The target was the SbtR-like C-terminal domain-containing transcriptional regulator from Actinomycetes.

Target sequence: MAQDTPRQRLEAFVHGMIALQRDDPALNDAILRRYPDAAALVGVCDHSTKLGQTLVRDAHADGSLSPDFTADDLFSLLWLAGIASRDPHAPTGWQRVIERALEAGWTPPK

Starting binder sequence: SRVLRRLARLVALRFLRLLGEPVAAVDPKATPEVLLTPEEVDAASAYFLDVLEQAEGEPGGAAFIRALIDSVSRDPSPEVRREAAEVRREYES

The predicted pose of the binder on its target:
Amino acid sequence: MAQDTPRQRLEAFVHGMIALQRDDPALNDAILRRYPDAAALVGVCDHSTKLGQTLVRDAHADGSLSPDFTADDLFSLLWLAGIASRDPHAPTGWQRVIERALEAGWTPPK
Amino acid sequence: SRVLRRLARLVALRFLRLLGEPVAAVDPKATPEVLLTPEEVDAASAYFLDVLEQAEGEPGGAAFIRALIDSVSRDPSPEVRREAAEVRREYES
């Protein structure tokens, strides 16, 4: 954990957030139901929002993440994962699609 | 309403506890309890109360509220489960 690279930390963050979204669909629905409209959410999500921004910044700084993959892209992927995990009839491949979109953000090794 | 305020707090506690785990896993200075401050509990409670009150006025809102009561009723904390049982009783009366 303290020894993890920026890429490893960002991957752990994404996988951990998706796991939460999948484990309690009712809670996930409540979290996301009014997310863009709720000013009060800023205080609730402040730690995770700042952490996500820092993880992207660190991955940019060490060169492992393309500058074209932004913090907004990260949060968009998490939002899409949240939408899919709220639906008990969602196609089973949605998580794989999210993971592939993140994988496309990594800078190819030299 | 009082019953929705009680539910909102239980949902907030469950949310912050669950979110605290991935935060602590990737932030070396955080513990799982990092998000359980009175200020954050109050902020999360206010958010979920707004969600619950808006849902109550919509079609399907009662089913959504019941699903949240079911969620908090499965919390590992016996105190949360006991409070959830009281909330369910009041909501269904």

All structures, and the effect of every mutation, were inferred by computation rather than measured.

The first variant combined Val11Trp and Tyr47Lys. Binder Val11 had grazed target Leu27, while Tyr47 had hydrogen-bonded to the target's Ile31 backbone and packed against its Ile31, Ala38 and Leu41. Predicted affinity sank far below that of the starting design, which remained the incumbent. Trp11 reached target Leu27, but Lys47 met only target Tyr35 and the binder shifted, possibly for want of an aromatic anchor.

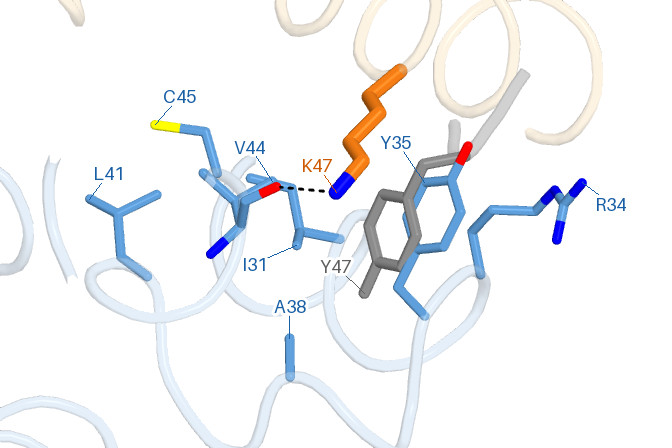
Tyr47Lys near target Ile31, Tyr35, Ala38 and Leu41, with the old side chain gray, the new one orange and target residues blue. Each close-up shows one of several predicted models, with close polar atoms joined by dashes; the text counts only contacts that most of the models share.

Glu40Tyr replaced a hydrogen-bond partner of target His47. The modelled affinity showed no real difference, and Glu40 stayed. The tyrosine lay against target Gly43 and Val44 and bonded to the Gly43 backbone, apparently an even exchange.

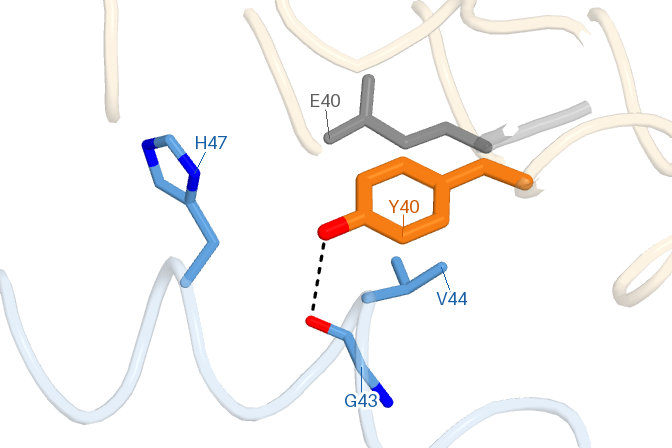
Glu40Tyr near target Gly43, Val44 and His47.

Arg14Lys and Pro22Val altered a salt bridge to target Asp24 and a contact with target Gly16 and Met17, both in the first helix. The pair was predicted to make a better binder and became the incumbent. Lys14 kept the bridge, and Val22 additionally reached target Phe13. Extra hydrophobic burial and relief of proline's helical strain were plausible causes, though neither mutation was isolated.

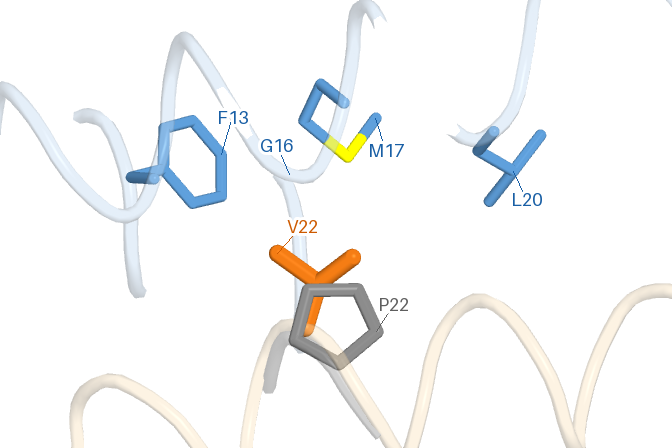
Pro22Val near target Phe13, Gly16 and Met17.

Ala25Met enlarged a residue that had brushed target Ala2 and Gln3. The computed hold was neither tighter nor looser, and the mutation was set aside. Methionine rested on target Ala12, seemingly too small a contact to matter.

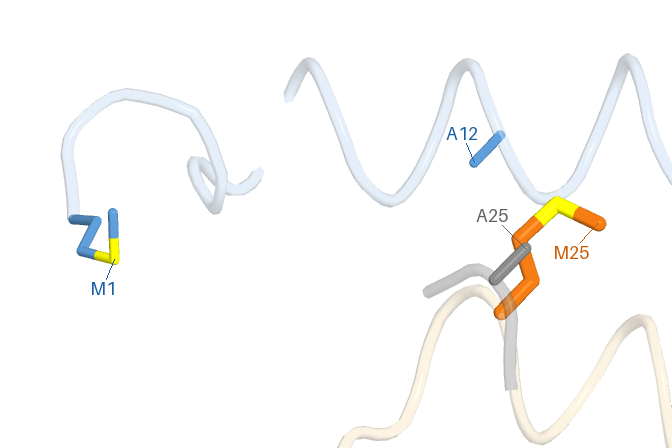
Ala25Met near target Met1 and Ala12.

Asp27Gly and Leu68Thr changed a loop residue skimming target Ala2 and a third-helix leucine seated on target Ala26 and Ala30. With both, affinity was expected to fall sharply, and they were discarded. Gly27 still skimmed target Ala2, but Thr68 scarcely reached target Ala26, suggesting that a short polar side chain covered these alanines poorly.

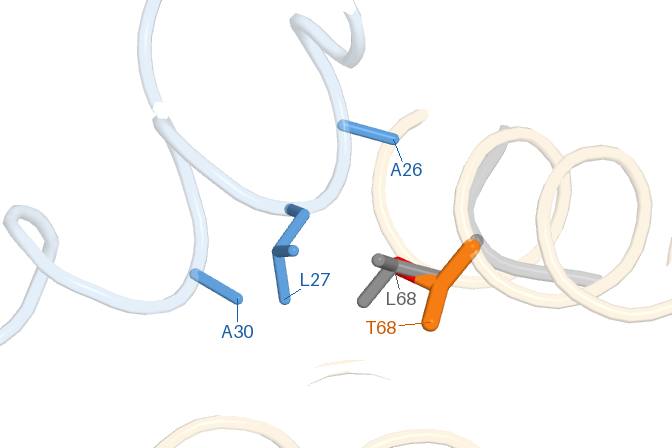
Leu68Thr near target Ala26, Leu27 and Ala30.

Val22Ala and Ala44Ile came next. Binder Val22 had covered target Phe13, Gly16 and Met17, whereas Ala44 had hardly met target Val44. This variant's predicted affinity dropped far below the incumbent's. Ile44 gained target Ala40, Leu41 and Val44, but Ala22 kept only glancing contacts and binder Leu19 lost target Met17. The lost first-helix packing may have outweighed the gain.

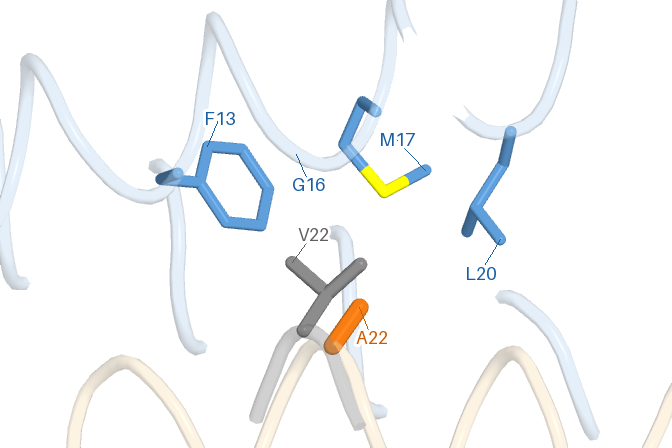
Val22Ala near target Phe13, Gly16, Met17 and Leu20.

Phe15Ser, Pro28Phe, Glu40Ser and Leu68Met were introduced together. On the target, the old residues had respectively met Ile31, Ala2, the edges of Val44 and His47, and Ala26 and Ala30. The prediction was a large loss in affinity, so none was kept. Phe28 and Met68 preserved their packing and Ser40 remained marginal, but Ser15 only grazed target Leu27 and Ile31, making the missing ring a reasonable suspect.

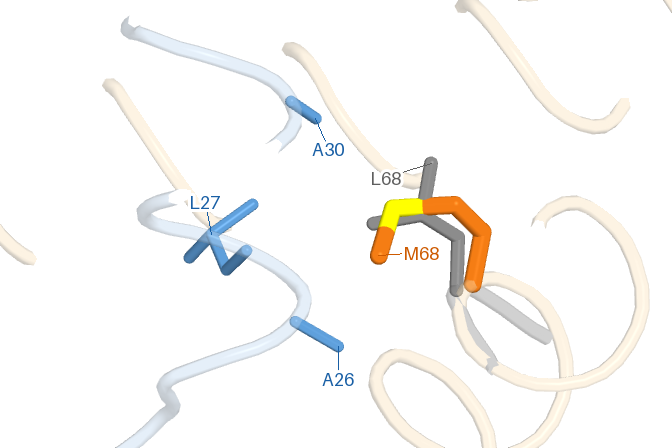
Leu68Met near target Ala26, Leu27 and Ala30.

Leu35Tyr and Glu58Asp changed loop residues that had packed on target His47 and formed a salt bridge with target Arg33, respectively. The binder was predicted to be essentially unchanged, and the incumbent stood. Tyr35 added target Val44 and a hydrogen bond to target His47, while the shorter Asp58 lost the bridge. The effects may have cancelled, or both may have been small.

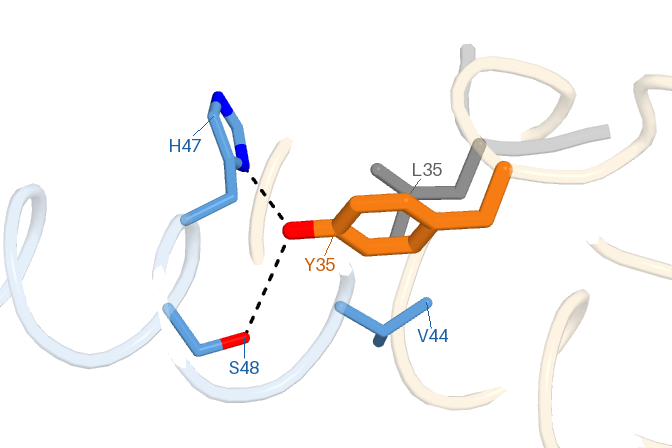
Leu35Tyr near target Val44, His47 and Ser48.

Leu18Ala, Leu19Val, Glu40Leu and Leu68Phe followed. Binder Leu18 had touched target Leu20, and Leu19 target Met17, Leu20 and Ser48; Glu40 had brushed target Val44 and His47, and Leu68 had covered target Ala26 and Ala30. The modelled hold became much looser, and the set was dropped. Ala18 and Val19 reached only target Leu20. Leu40 and Phe68 gained packing, but binder contacts with target Arg33 and Arg34 were lost, perhaps because the helices sat differently.

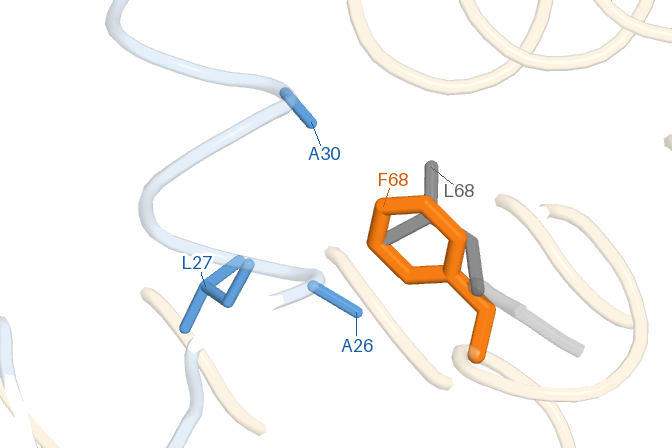
Leu68Phe near target Ala26, Leu27 and Ala30.

Another variant carried Phe15Met, Glu40Arg, Tyr47Phe and Glu58Phe. Binder Phe15 and Tyr47 had both met target Ile31, the tyrosine also bonding to its backbone; Glu40 had skirted target Val44 and His47, and Glu58 had paired with target Arg33. Affinity was expected to fall, leaving the incumbent in place. Met15 and Arg40 packed against the target, and Phe47 retained the ring contacts. However, the backbone bond and the salt bridge disappeared, which could explain the decline.

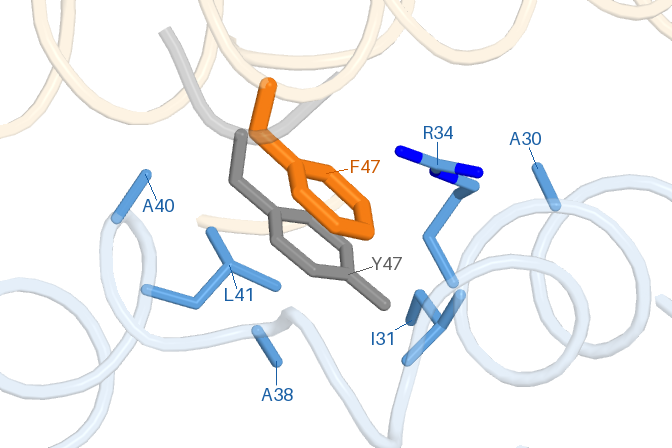
Tyr47Phe near target Ile31, Arg34 and Leu41.

Phe48His and Phe64Glu replaced rings lying on target Ala30 and Ile31, and on target Asp29, Ala30 and Arg33, respectively. Computed affinity ended far below the incumbent's. His48 made only faint contacts, and Glu64 formed a salt bridge with target Arg33. A charge pair apparently could not replace the nonpolar cover around target Ala30.

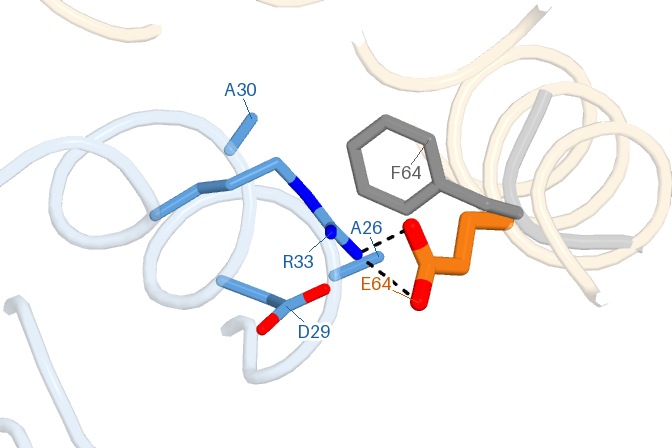
Phe64Glu near target Asp29, Ala30 and Arg33.

Val11Phe was paired with Val26Ala. Binder Val11 had lightly touched target Leu27, and Val26 had packed against target Arg9, Ala12, Phe13 and Leu51. The model indicated a loss in affinity, and the pair was not adopted. Phe11 settled on target Leu27, Ala26 kept only target Phe13, and binder Tyr47 lost target Leu41. These contacts did not reveal which mutation was responsible.

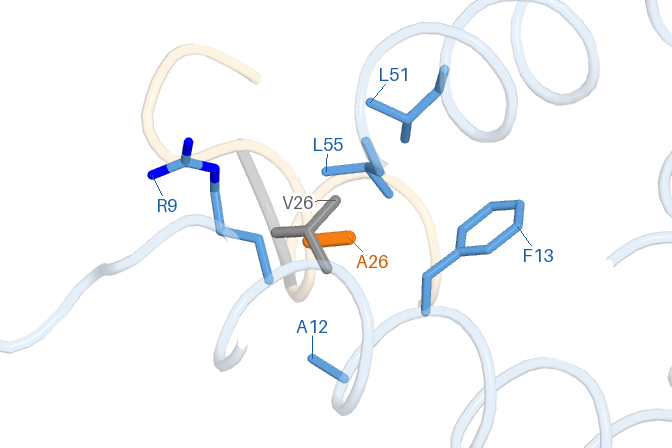
Val26Ala near target Arg9, Ala12, Phe13 and Leu51.

Tyr47Lys returned with Gln54Lys. Tyr47 had engaged target Ile31, Arg34 and Leu41, and Gln54 had hydrogen-bonded to the same arginine. A poorer binder was predicted, so the incumbent remained. Lys47 placed its positive charge beside target Arg34, and Lys54 found no stable partner. Repulsion and lost hydrogen bonds probably both contributed.

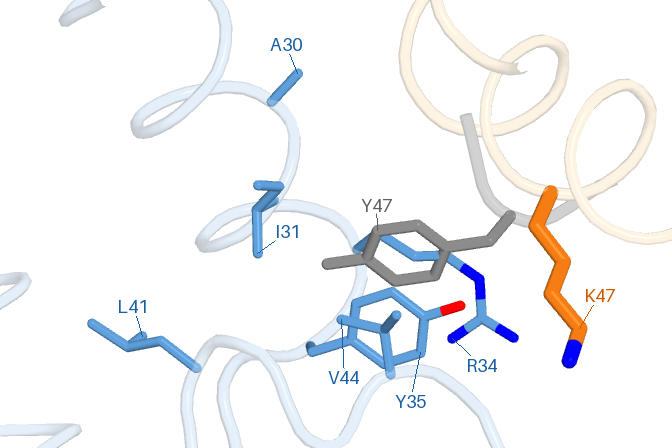
Tyr47Lys near target Ile31, Arg34 and Leu41.

Leu19Met and Ala25Lys changed a residue packed on target Met17, Leu20 and Ser48 and one grazing target Ala2 and Gln3. The predicted hold stayed about the same, and neither was retained. Met19 preserved the contacts with target Met17 and Leu20, suggesting that another long hydrophobe sufficed, while Lys25 made no lasting contact.

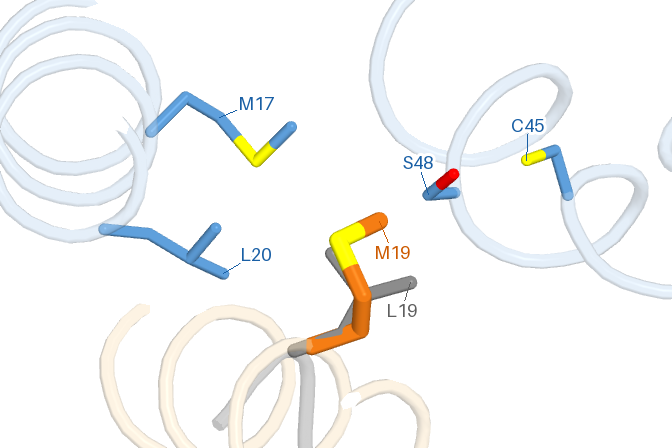
Leu19Met near target Met17, Leu20 and Ser48.

Phe15Arg, Leu19Phe, Glu58Leu and Leu68Phe were then combined. On the target, Phe15 had met Ile31; Leu19, Met17, Leu20 and Ser48; Glu58, Arg33; and Leu68, Ala26 and Ala30. Affinity was expected to fall steeply, and all were rejected. The binder shifted: Arg15 moved to target Val42, Leu58 to target Arg34 and Phe68 to target Leu27 and Ile31, while Tyr47 lost its backbone bond. Although Phe19 spread more widely, added charge and bulk seemed to have disrupted the fit.

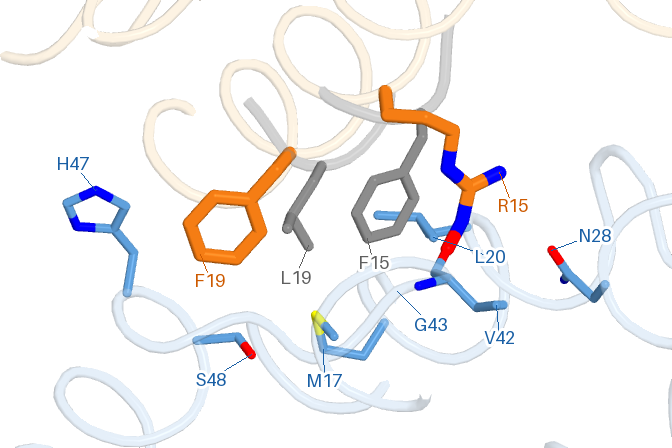
Leu19Phe and Phe15Arg near target Met17, Leu20, Val42 and His47.

Val26Ala was next made alone, trimming the side chain that had met target Arg9, Ala12, Phe13 and Leu51. Its predicted affinity rose above the incumbent's, and it was carried forward. Alanine kept only target Phe13, but binder Val23, Asp27 and Pro28 gained target His47, Leu51 and Arg9, respectively. The smaller residue probably let its neighbours approach, and the result implicated Val11Phe in the earlier paired loss.

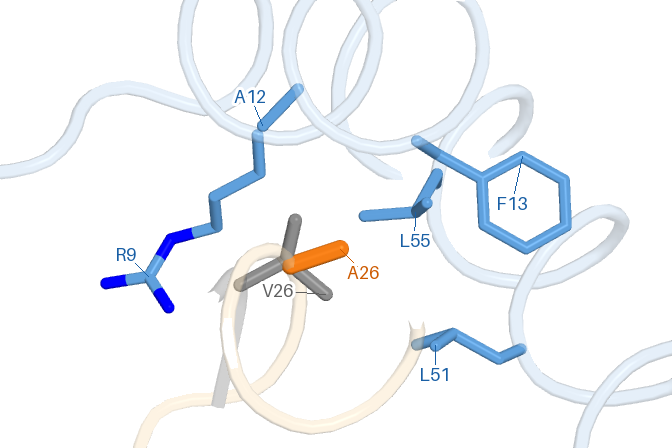
Val26Ala near target Arg9, Phe13 and Leu51.

Val23Thr, Ala25Met, Glu40Ile and Ala44Met were added to that design. Val23 had packed on target His47 and Leu51, and Glu40 on target Val44; Ala25 and Ala44 had grazed target Ala12 and Leu41, respectively. The computed outcome was a gain in affinity, and this variant became the incumbent. Met44 covered target Ala40, Leu41 and Val44, Thr23 kept target Leu51, and Ile40 contributed little contact. Binder Ala24 and Met25 formed backbone hydrogen bonds with target Ala2 and Gln3. The new packing and backbone pairing may both have helped, but no single mutation could be credited.

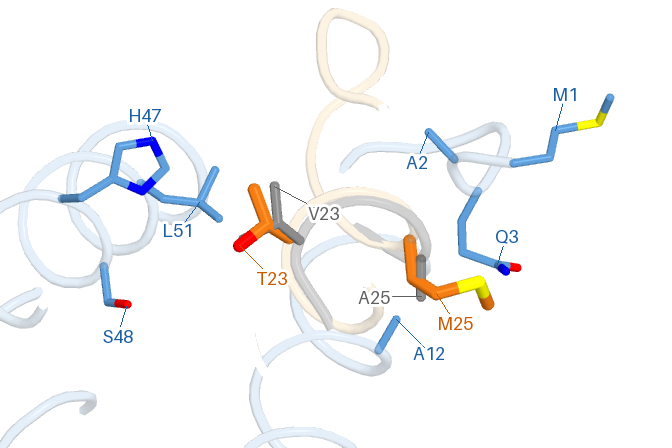
Val23Thr and Ala25Met near target Ala2, Gln3, His47 and Leu51.

Phe15Leu and Ala24Phe altered a ring now surrounded by target Leu20, Ile31, Leu41 and Val44 and the residue paired with target Ala2. They were predicted to give a far poorer binder and were discarded. Leu15 reached only target Leu20 and Ile31, and both backbone bonds to the target's N-terminus vanished. An underfilled pocket and crowding at position 24 were each plausible.

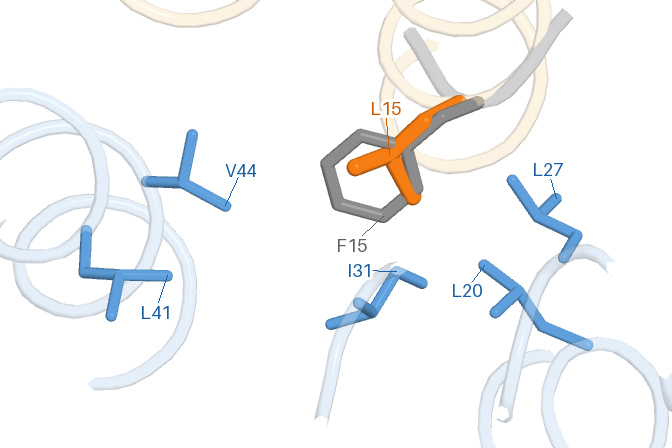
Phe15Leu near target Leu20, Ile31, Leu41 and Val44.

Val22Ile, Ala24Arg, Leu35Ala and Met44Phe were tested together. On the target, Val22 had met Phe13, Gly16 and Met17; Ala24, the Ala2 backbone; Leu35, His47; and Met44, Ala40, Leu41 and Val44. The modelled hold was far looser, and the incumbent stood. Ile22 added target Leu20, but Arg24 and Ala35 lost steady contact, Phe44 only brushed target Cys45, and the backbone pairing disappeared. These scattered losses probably accumulated.

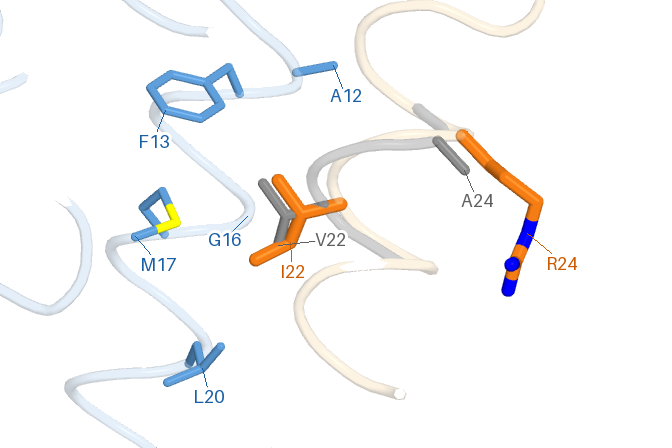
Val22Ile and Ala24Arg near target Phe13, Gly16, Met17 and Leu20.

The best design carried Arg14Lys, Pro22Val, Val23Thr, Ala25Met, Val26Ala, Glu40Ile and Ala44Met. It was predicted to bind far better than the starting design, with a confidently modelled interface.

Final binder sequence: SRVLRRLARLVALKFLRLLGEVTAMADPKATPEVLLTPEIVDAMSAYFLDVLEQAEGEPGGAAFIRALIDSVSRDPSPEVRREAAEVRREYES

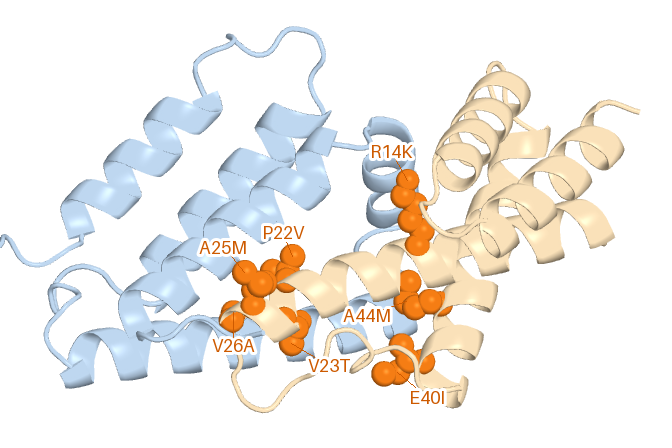
The final complex, with the target pale blue, the binder pale orange and side chains differing from the start shown as orange spheres.

The predictions favored a hydrophobic core built from all three binder helices, although most positions were changed only in combination. Phe15 and Met44 covered the target's Leu41 and Val44, with Phe15 also reaching its Leu20 and Ile31. A long hydrophobe at position 19 and valine at 22 suited target Met17, while Phe48, Phe64 and Leu68 enclosed target Ala30. Tyrosine at 47 supplied both a ring and hydrogen bonding to the backbone around target Ile31. Alanine was preferred at 26 and, less certainly, at 24, where the binder paired with the target's N-terminal backbone.

Around this core, the favored design matched target Asp24 with Lys14, Ser71 and Arg74, and target Arg33 and Arg34 with Asp50, Gln54 and Glu58. Position 40 and the side chain at 25 appeared tolerant. The predictions argued against smaller or polar replacements in the core, positive charge beside target Arg34, and bulky residues at binder positions 11 and 24.